# Substitutions in an antibody Fv designed against a Nudix hydrolase domain-containing protein

The target was a Nudix hydrolase domain-containing protein.

Target sequence: MQKTESAGGVIINARGEVVVVNQQHDSWSLPKGHIDPGESALEAAKREVAEESGITELEFVRALGSYERYRIGKSGIGEDMSELKEIHMFLFTTDEDTLAPVDPGNPEARWIPIPQVTALLTHPKDREFFESIKDSLK

Starting Fv, with the heavy chain (HC) and light chain (LC) each numbered sequentially: VH: QVQLVQSGAEVKKPGASVKVSCKAFGYTSTGSIIHWVRQAPGQGLEWVGWINRNLGRTNYAQKFQGRVTMTRDTSISTAYMELSRLRSDDTAVYYCARKSRSVNTPSIWGQGTMVTVSS VL: DIQMTQSPSSVSASVGDRVTIACRASESILNLFNWYQQRPGKAPQLLIYAASKLHSGVPSRFSGSGSGTDFTLTINSLQPEDFATYYCQQDYSPPLTFGGGTKLEIK

Predicted starting complex, target first:
Amino acid sequence: MQKTESAGGVIINARGEVVVVNQQHDSWSLPKGHIDPGESALEAAKREVAEESGITELEFVRALGSYERYRIGKSGIGEDMSELKEIHMFLFTTDEDTLAPVDPGNPEARWIPIPQVTALLTHPKDREFFESIKDSLK
Amino acid sequence: QVQLVQSGAEVKKPGASVKVSCKAFGYTSTGSIIHWVRQAPGQGLEWVGWINRNLGRTNYAQKFQGRVTMTRDTSISTAYMELSRLRSDDTAVYYCARKSRSVNTPSIWGQGTMVTVSS
Amino acid sequence: DIQMTQSPSSVSASVGDRVTIACRASESILNLFNWYQQRPGKAPQLLIYAASKLHSGVPSRFSGSGSGTDFTLTINSLQPEDFATYYCQQDYSPPLTFGGGTKLEIK
Repeated sequence: MQKTESAGGVIINARGEVVVVNQQHDSWSLPKGHIDPGESALEAAKREVAEESGITELEFVRALGSYERYRIGKSGIGEDMSELKEIHMFLFTTDEDTLAPVDPGNPEARWIPIPQVTALLTHPKDREFFESIKDSLK
Repeated sequence: QVQLVQSGAEVKKPGASVKVSCKAFGYTSTGSIIHWVRQAPGQGLEWVGWINRNLGRTNYAQKFQGRVTMTRDTSISTAYMELSRLRSDDTAVYYCARKSRSVNTPSIWGQGTMVTVSS
Repeated sequence: DIQMTQSPSSVSASVGDRVTIACRASESILNLFNWYQQRPGKAPQLLIYAASKLHSGVPSRFSGSGSGTDFTLTINSLQPEDFATYYCQQDYSPPLTFGGGTKLEIK
């Protein structure tokens, strides 16, 4: 079993909305990705947020902790038990409103009101994580 | 080039309130969070809370919950901390502080405001 | 709340000495950890952030190390202006907590 590390963000605007991003195959998640060599978790989170949402003016607020999940199986079905991901999450605020995902393979980012975020998230562990912290965002 | 300038020293009686101001000078396009930290004479640093000046969101240390109110007036680039029902052990220097663009921790501090609570 | 336990509470040292100050967090805070220096009558000044990065203008005789729960500040070749009080601080999550301080005095 291989363990890898990822980092991501919960980004809140003035209206109490959170960025969620759509991956290929209509998979909704919080913006996150692998931590590159020599990169801290916070640096990776900022980079991944910028890449996946286009938001670059971020104010770091605090860490939100970490959670673990297995990688999605190859065909997008089930879990790949050969890789366990540890995902470090951080809270940011922003004054930017315009979402501009950079990669054509990630065609969409949305602002979603906090109460509606969990239902949109595809992965059960992502839902569980957001439920555990959402009341602390208000 | 950002500077934080705080209001002057205050002397208060127990049971009163005090409102300390913190005005920002210079360009401040980032780092909208203002932290408040106090230091009693001869003692260490104690975080009181913070306010996000742009969003108005606040977070207070549990010890001060219900007695502290942090506000801001963005038109004059000023944050405020009001502490009510003062006690003698609230005597301290109160600092405001903020992050710079390149550093994710408070690096720009006001000069401090001495609040003395005595009968 | 994350408690920061700083040791020692005071150190007597001479100019030219090497001094090490320790700080322990009650839970992992990654590298979201800072050192401040405070001279009498002055506001605290940021010395080291992200556990090991020197803030602008800080002399290279200062260094920080550690991650997770255990952190150290080292001052090599102590200078007269280094006699001050030093505070560790975590900014992983609110309430943002400080260590109790280490007063560095001339022997």

All structures were predicted, and every binding outcome was computed from them rather than measured.

## Round 1. HC I to L at position 33

With I changed to L at HC position 33, predicted association with the target seemed to hold. HC L33 kept the backbone hydrogen bond to target E59 but no longer packed against it. Hydrogen bonds from HC R57 and HC K99 to the target backbone, at L137 and F60 respectively, also disappeared. The contacts did not explain why these losses were tolerated. The starting design remained the template.

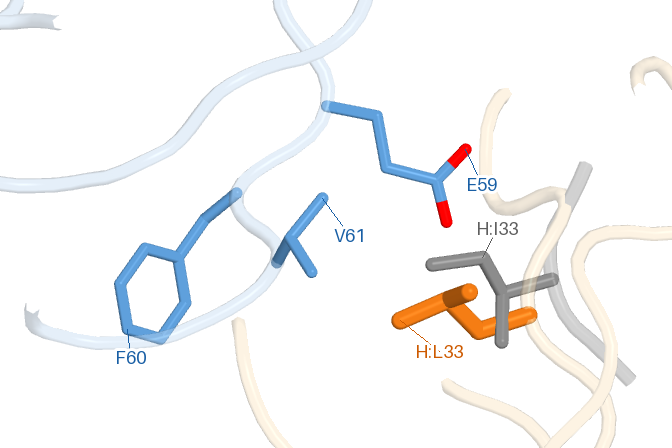
HC I to L at position 33 beside target E59, F60 and V61, with the old side chain gray, the new one orange and target residues blue. Dashes in these pictures mark polar contacts in a single prediction; the description keeps to bonds found in a majority of the models.

## Round 2. HC N to G at position 104

The net result of N to G at HC position 104 was much poorer predicted binding. HC N104 had formed a hydrogen bond with K46 in a target helix, whereas the variant could not be placed reliably on the target. Glycine removed the amide and may also have made the CDR-H3 loop too flexible. The substitution was dropped.

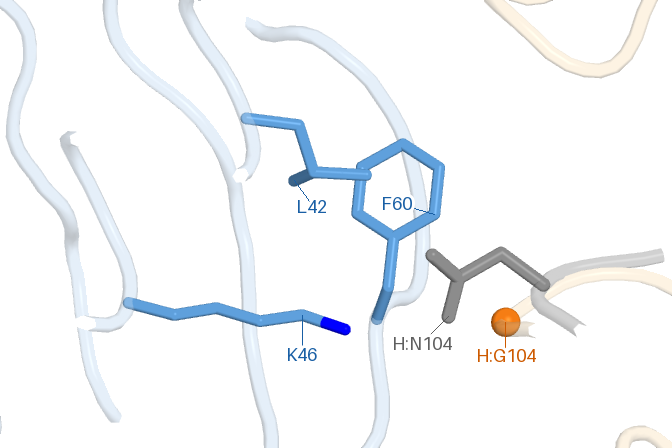
HC N to G at position 104, near target L42, K46 and F60.

## Round 3. HC S to H at position 32

According to the model, S to H at HC position 32 probably left recognition of the target intact. Both residues made a backbone hydrogen bond to target E59. The larger histidine gave up serine's additional bond to E59, instead resting against target D95 and hydrogen bonding to it. Trading one acidic partner for another appeared to balance out, and the template kept serine.

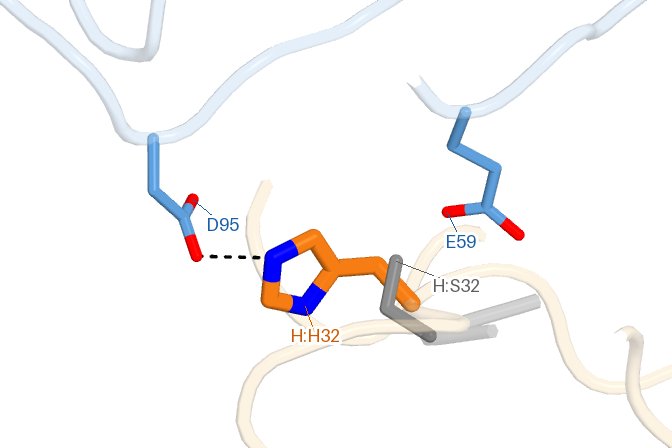
HC S to H at position 32, with target E59 and D95.

## Round 4. HC K to S at position 99

Compared with the template, K to S at HC position 99 produced far looser predicted binding. HC K99 had reached from CDR-H3 to hydrogen bond with the backbone of F60 in a target strand. Serine was probably too short to span that distance, although the variant gave no dependable complex in which to check this. It was not carried forward.

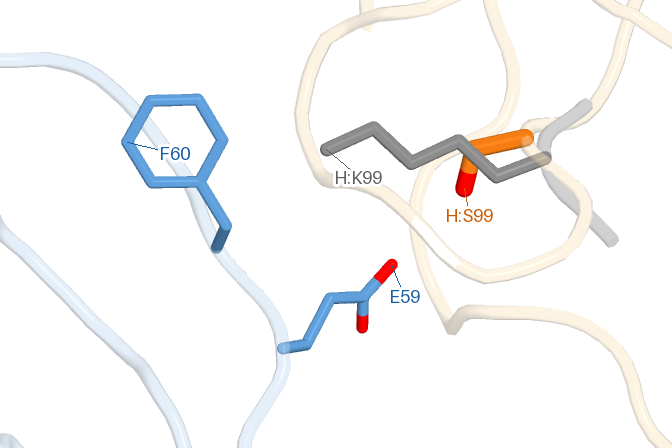
HC K to S at position 99 near target E59 and F60, with the variant laid onto the template's pose.

## Round 5. LC P to Q at position 94

Against the template, P to Q at LC position 94 ranked better in predicted binding. LC P94 had lain against target R62. Glutamine preserved that contact and added a hydrogen bond to the backbone of target V61, which a proline side chain cannot make. LC L32 also gained packing with target F90. The new bond to the strand plausibly contributed to the gain, and this variant became the template.

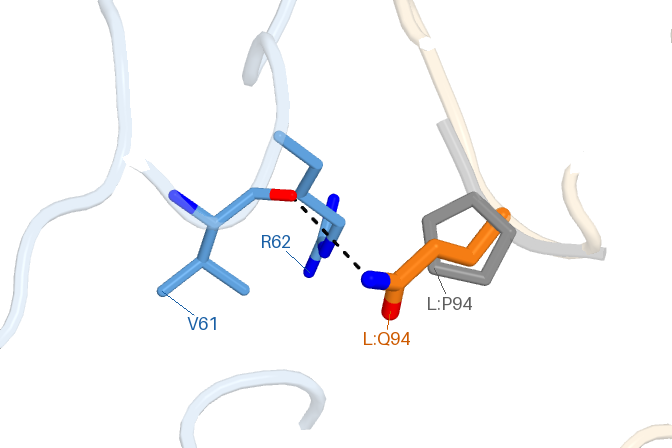
LC P to Q at position 94, beside target V61 and R62.

## Round 6. LC Y to L at position 92

Swapping Y to L at LC position 92 left the Fv a much weaker predicted binder. LC Y92 had packed against target A63, and their backbones had shared a hydrogen bond. No trustworthy binding arrangement emerged for the variant. Leucine has the same backbone groups, so the result suggested that the aromatic side chain helped seat CDR-L3 against the strand. Tyrosine was retained.

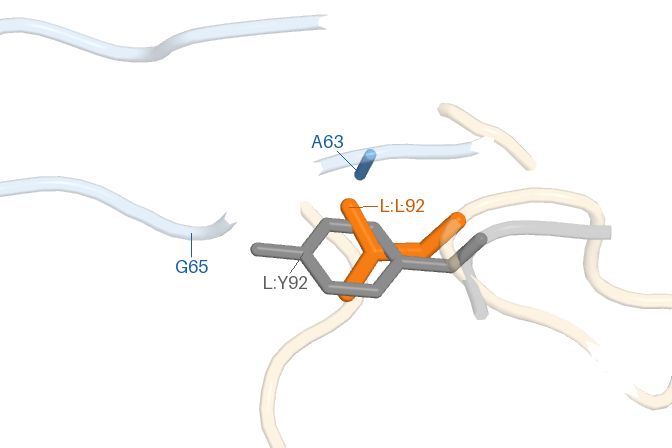
LC Y to L at position 92, with target A63 and G65.

## Round 7. LC D to L at position 91

With D changed to L at LC position 91, modelled association seemed to deteriorate sharply. LC D91 had only grazed target F60 and R62, yet the variant's placement on the target was uncertain. Such marginal contacts did not account for the loss. The aspartate may have supported the shape of the surrounding loops, and it stayed in the template.

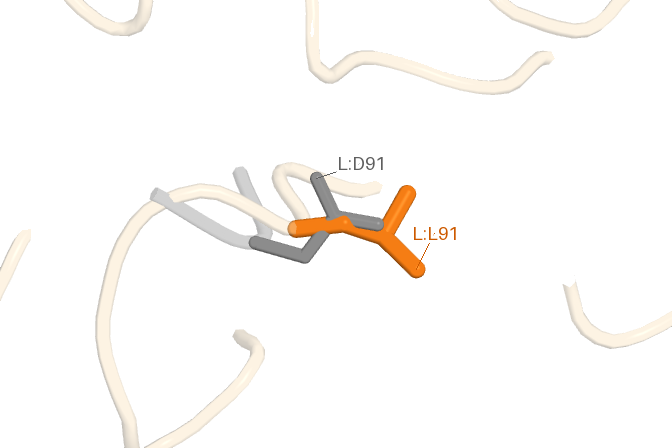
LC D to L at position 91, with no target residue close enough to be drawn.

## Round 8. HC N to R at position 104

The outcome of N to R at HC position 104 was far poorer computed binding. In the template, HC N104 sat against target L42 and F60 while hydrogen bonding to target K46. The variant lacked a reliable pose. A long, positive side chain was probably ill suited to a site bordered by hydrophobic residues and a lysine. The template was unchanged.

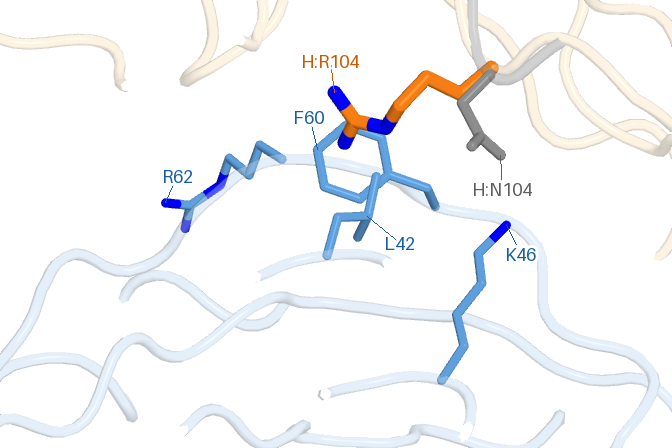
HC N to R at position 104 among target L42, K46, F60 and R62, with the variant laid onto the template's pose.

## Round 9. HC K to Q at position 99

In the model, K to Q at HC position 99 probably enhanced recognition of the target, and by a wide margin. HC Q99 kept the hydrogen bond to the backbone of target F60. Nearby, HC R101 gained a backbone hydrogen bond to target K46 and packing against target E57 and L58.

Glutamine offered more reach than the serine of round 4 without the charge of lysine, which can be costly to bury. That combination may have let CDR-H3 settle more closely onto the target. The substitution joined LC Q94 in the template.

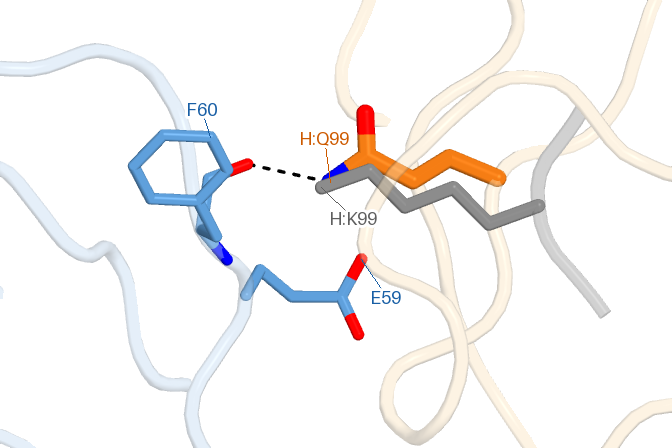
HC K to Q at position 99, beside target E59 and F60.

## Round 10. LC Q to L at position 94

Relative to the template, Q to L at LC position 94 produced roughly equivalent predicted binding. Leucine still packed against target R62 but lost the hydrogen bond to the backbone of target V61. HC R57 also lost its contacts with target K138, and LC L32 its packing with target F60. The V61 bond thus seemed dispensable in this background, so the gain in round 5 may have come partly from removing the rigid proline. Glutamine was kept.

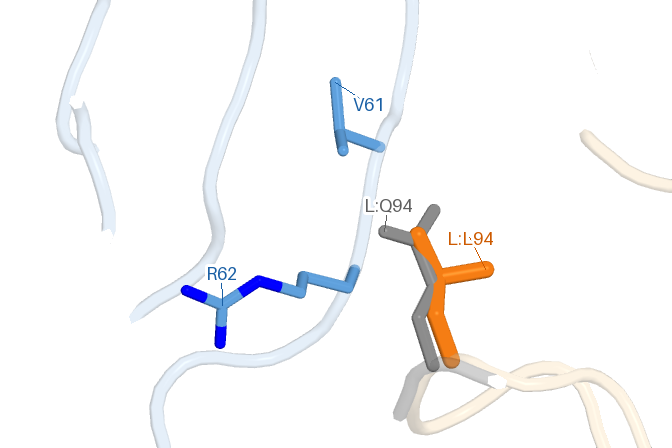
LC Q to L at position 94, with target V61 and R62.

## Round 11. HC R to A at position 101

Set against the template, R to A at HC position 101 ranked about equal in computed binding. HC R101 had stretched along target E57, L58 and E59, forming salt bridges with the glutamates. Alanine retained only the backbone hydrogen bond to target K46. The arginine side chain apparently added little net benefit, perhaps because ordering it and stripping away water offset its contacts. The template kept arginine.

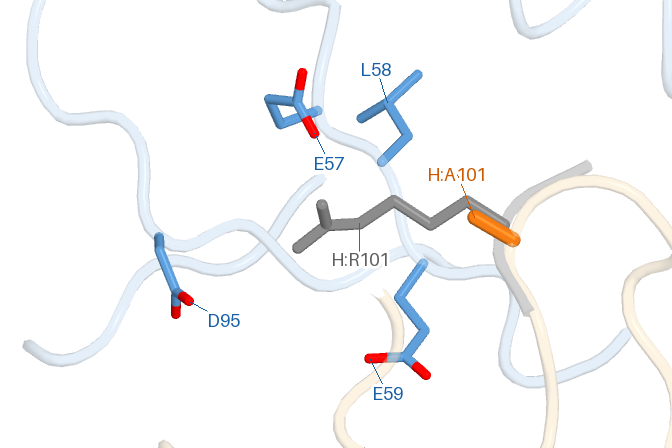
HC R to A at position 101, near target E57, L58, E59 and D95.

## Round 12. LC Y to V at position 92

After the exchange of Y to V at LC position 92, the Fv was predicted to be a far weaker binder. Valine maintained the main-chain hydrogen bond with target A63 but lost the packing there. LC L30 and L32 no longer packed against target F90, nor LC Q94 against target R62. Together with round 6, this suggested that tyrosine supported the wider LC interface in a way these smaller aliphatic residues could not. Valine was not adopted.

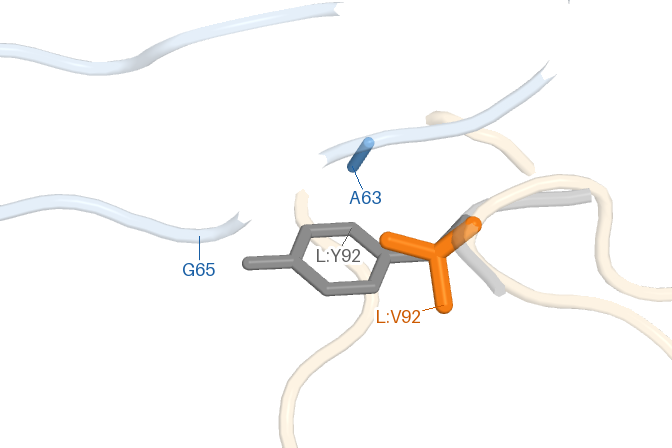
LC Y to V at position 92, beside target A63 and G65.

## Round 13. LC N to W at position 31

With N changed to W at LC position 31, predicted association seemed to worsen greatly. LC N31 had made only glancing contact with S40 in a target loop, and the variant could not be positioned with confidence. The bulky indole may have crowded that loop or distorted CDR-L1, but the contacts left the cause open. Asparagine stayed.

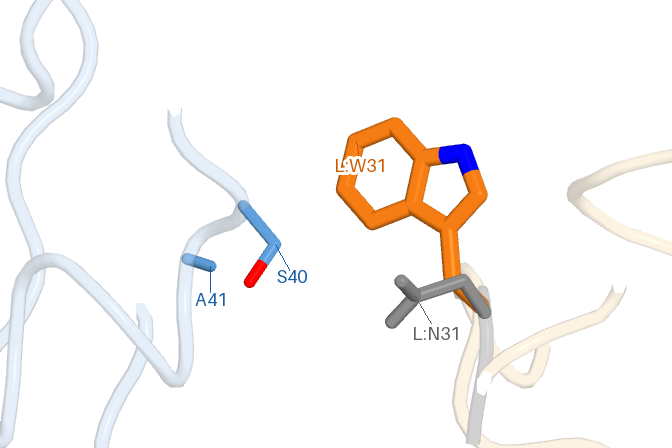
LC N to W at position 31, near target S40 and A41.

## Round 14. HC N to R at position 104

The result of N to R at HC position 104, now tested alongside HC Q99, was again much poorer predicted binding. HC N104 had still been nestled against target L42 and F60 and hydrogen bonded to target K46. As in round 8, arginine yielded no dependable complex, suggesting a mismatch of size or charge that the change at HC position 99 did not relieve. The template stood.

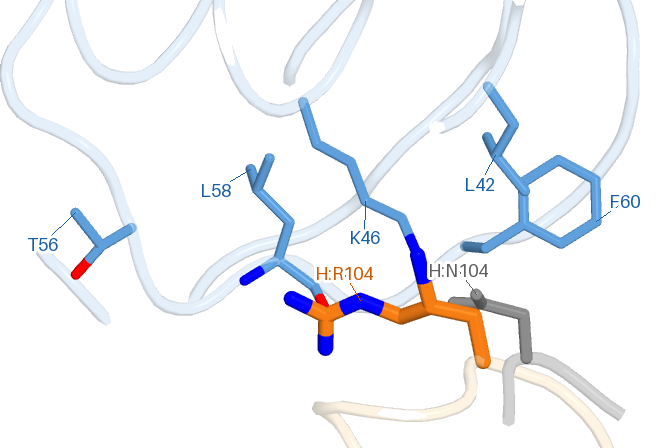
HC N to R at position 104, with target L42, K46, T56, L58 and F60.

## Round 15. HC S to D at position 107

The model indicated that S to D at HC position 107 probably enhanced recognition of the target. Neither residue touched the target consistently, and HC R57 lost its packing on target K138 and its hydrogen bond to that residue's backbone. The contacts therefore did not explain the gain, although an indirect effect on CDR-H3 shape or charge was possible. HC D107 entered the template.

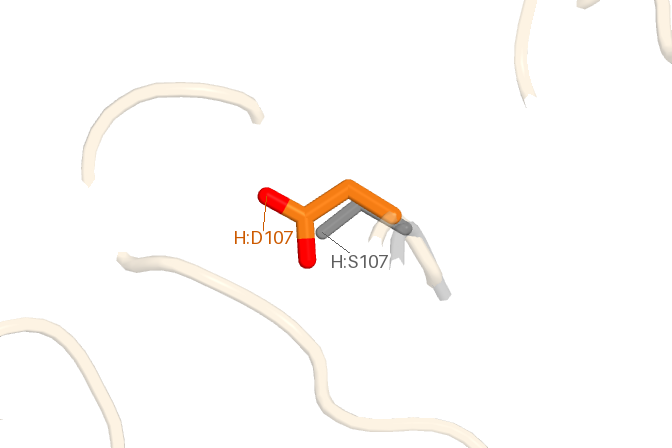
HC S to D at position 107, with no target residue near enough to be shown.

## Round 16. HC G to R at position 31

In comparison with the template, G to R at HC position 31 produced looser predicted binding. HC G31 had only brushed target E59. Arginine packed against target D95 and formed a salt bridge with it, while HC R57 regained its bond to the backbone of target K138. However, HC S32 lost its backbone hydrogen bond to target E59, and HC R101 its packing with target E57. Replacing glycine may have shifted CDR-H1 at a cost that outweighed the new contacts. The substitution was dropped.

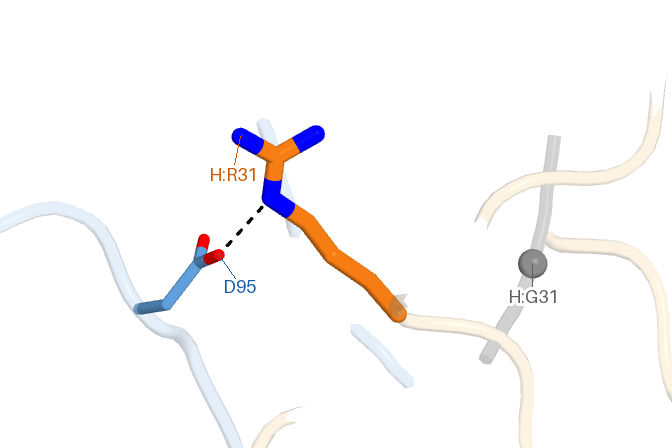
HC G to R at position 31 beside target D95, with the template laid onto the variant's pose.

## Final design and interface preferences

The best design combined P to Q at LC position 94, K to Q at HC position 99 and S to D at HC position 107. Its predicted binding was far better than that of the starting Fv, and its interface was modelled with confidence.

Final sequence: VH: QVQLVQSGAEVKKPGASVKVSCKAFGYTSTGSIIHWVRQAPGQGLEWVGWINRNLGRTNYAQKFQGRVTMTRDTSISTAYMELSRLRSDDTAVYYCARQSRSVNTPDIWGQGTMVTVSS VL: DIQMTQSPSSVSASVGDRVTIACRASESILNLFNWYQQRPGKAPQLLIYAASKLHSGVPSRFSGSGSGTDFTLTINSLQPEDFATYYCQQDYSQPLTFGGGTKLEIK

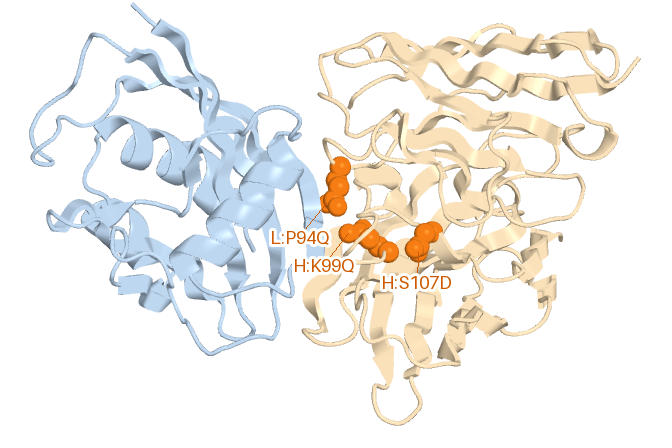
The final complex, with the target pale blue, the binder pale orange and side chains differing from the start shown as orange spheres.

The predictions favored a binder that engaged the target strand from E59 to A63 through hydrogen bonds involving backbone atoms, made by HC positions 32 and 99 and LC positions 92 and 94. HC position 99 did best with a neutral polar side chain of sufficient reach, and LC position 92 with aromatic tyrosine. LC position 94 accepted glutamine or leucine against target R62. Beside the strand, HC position 104 favored a compact amide near target L42, K46 and F60, while LC L30 and L32 supplied hydrophobic packing around target F90. Aspartate was preferred at LC position 91 and HC position 107 despite little direct contact.

The predictions disfavored serine at HC position 99, glycine or arginine at HC position 104, leucine or valine at LC position 92, leucine at LC position 91, and the large residues tried at position 31 of either chain. Salt bridges to target E57, E59 or D95 appeared to count for less than a well-seated fit along the strand.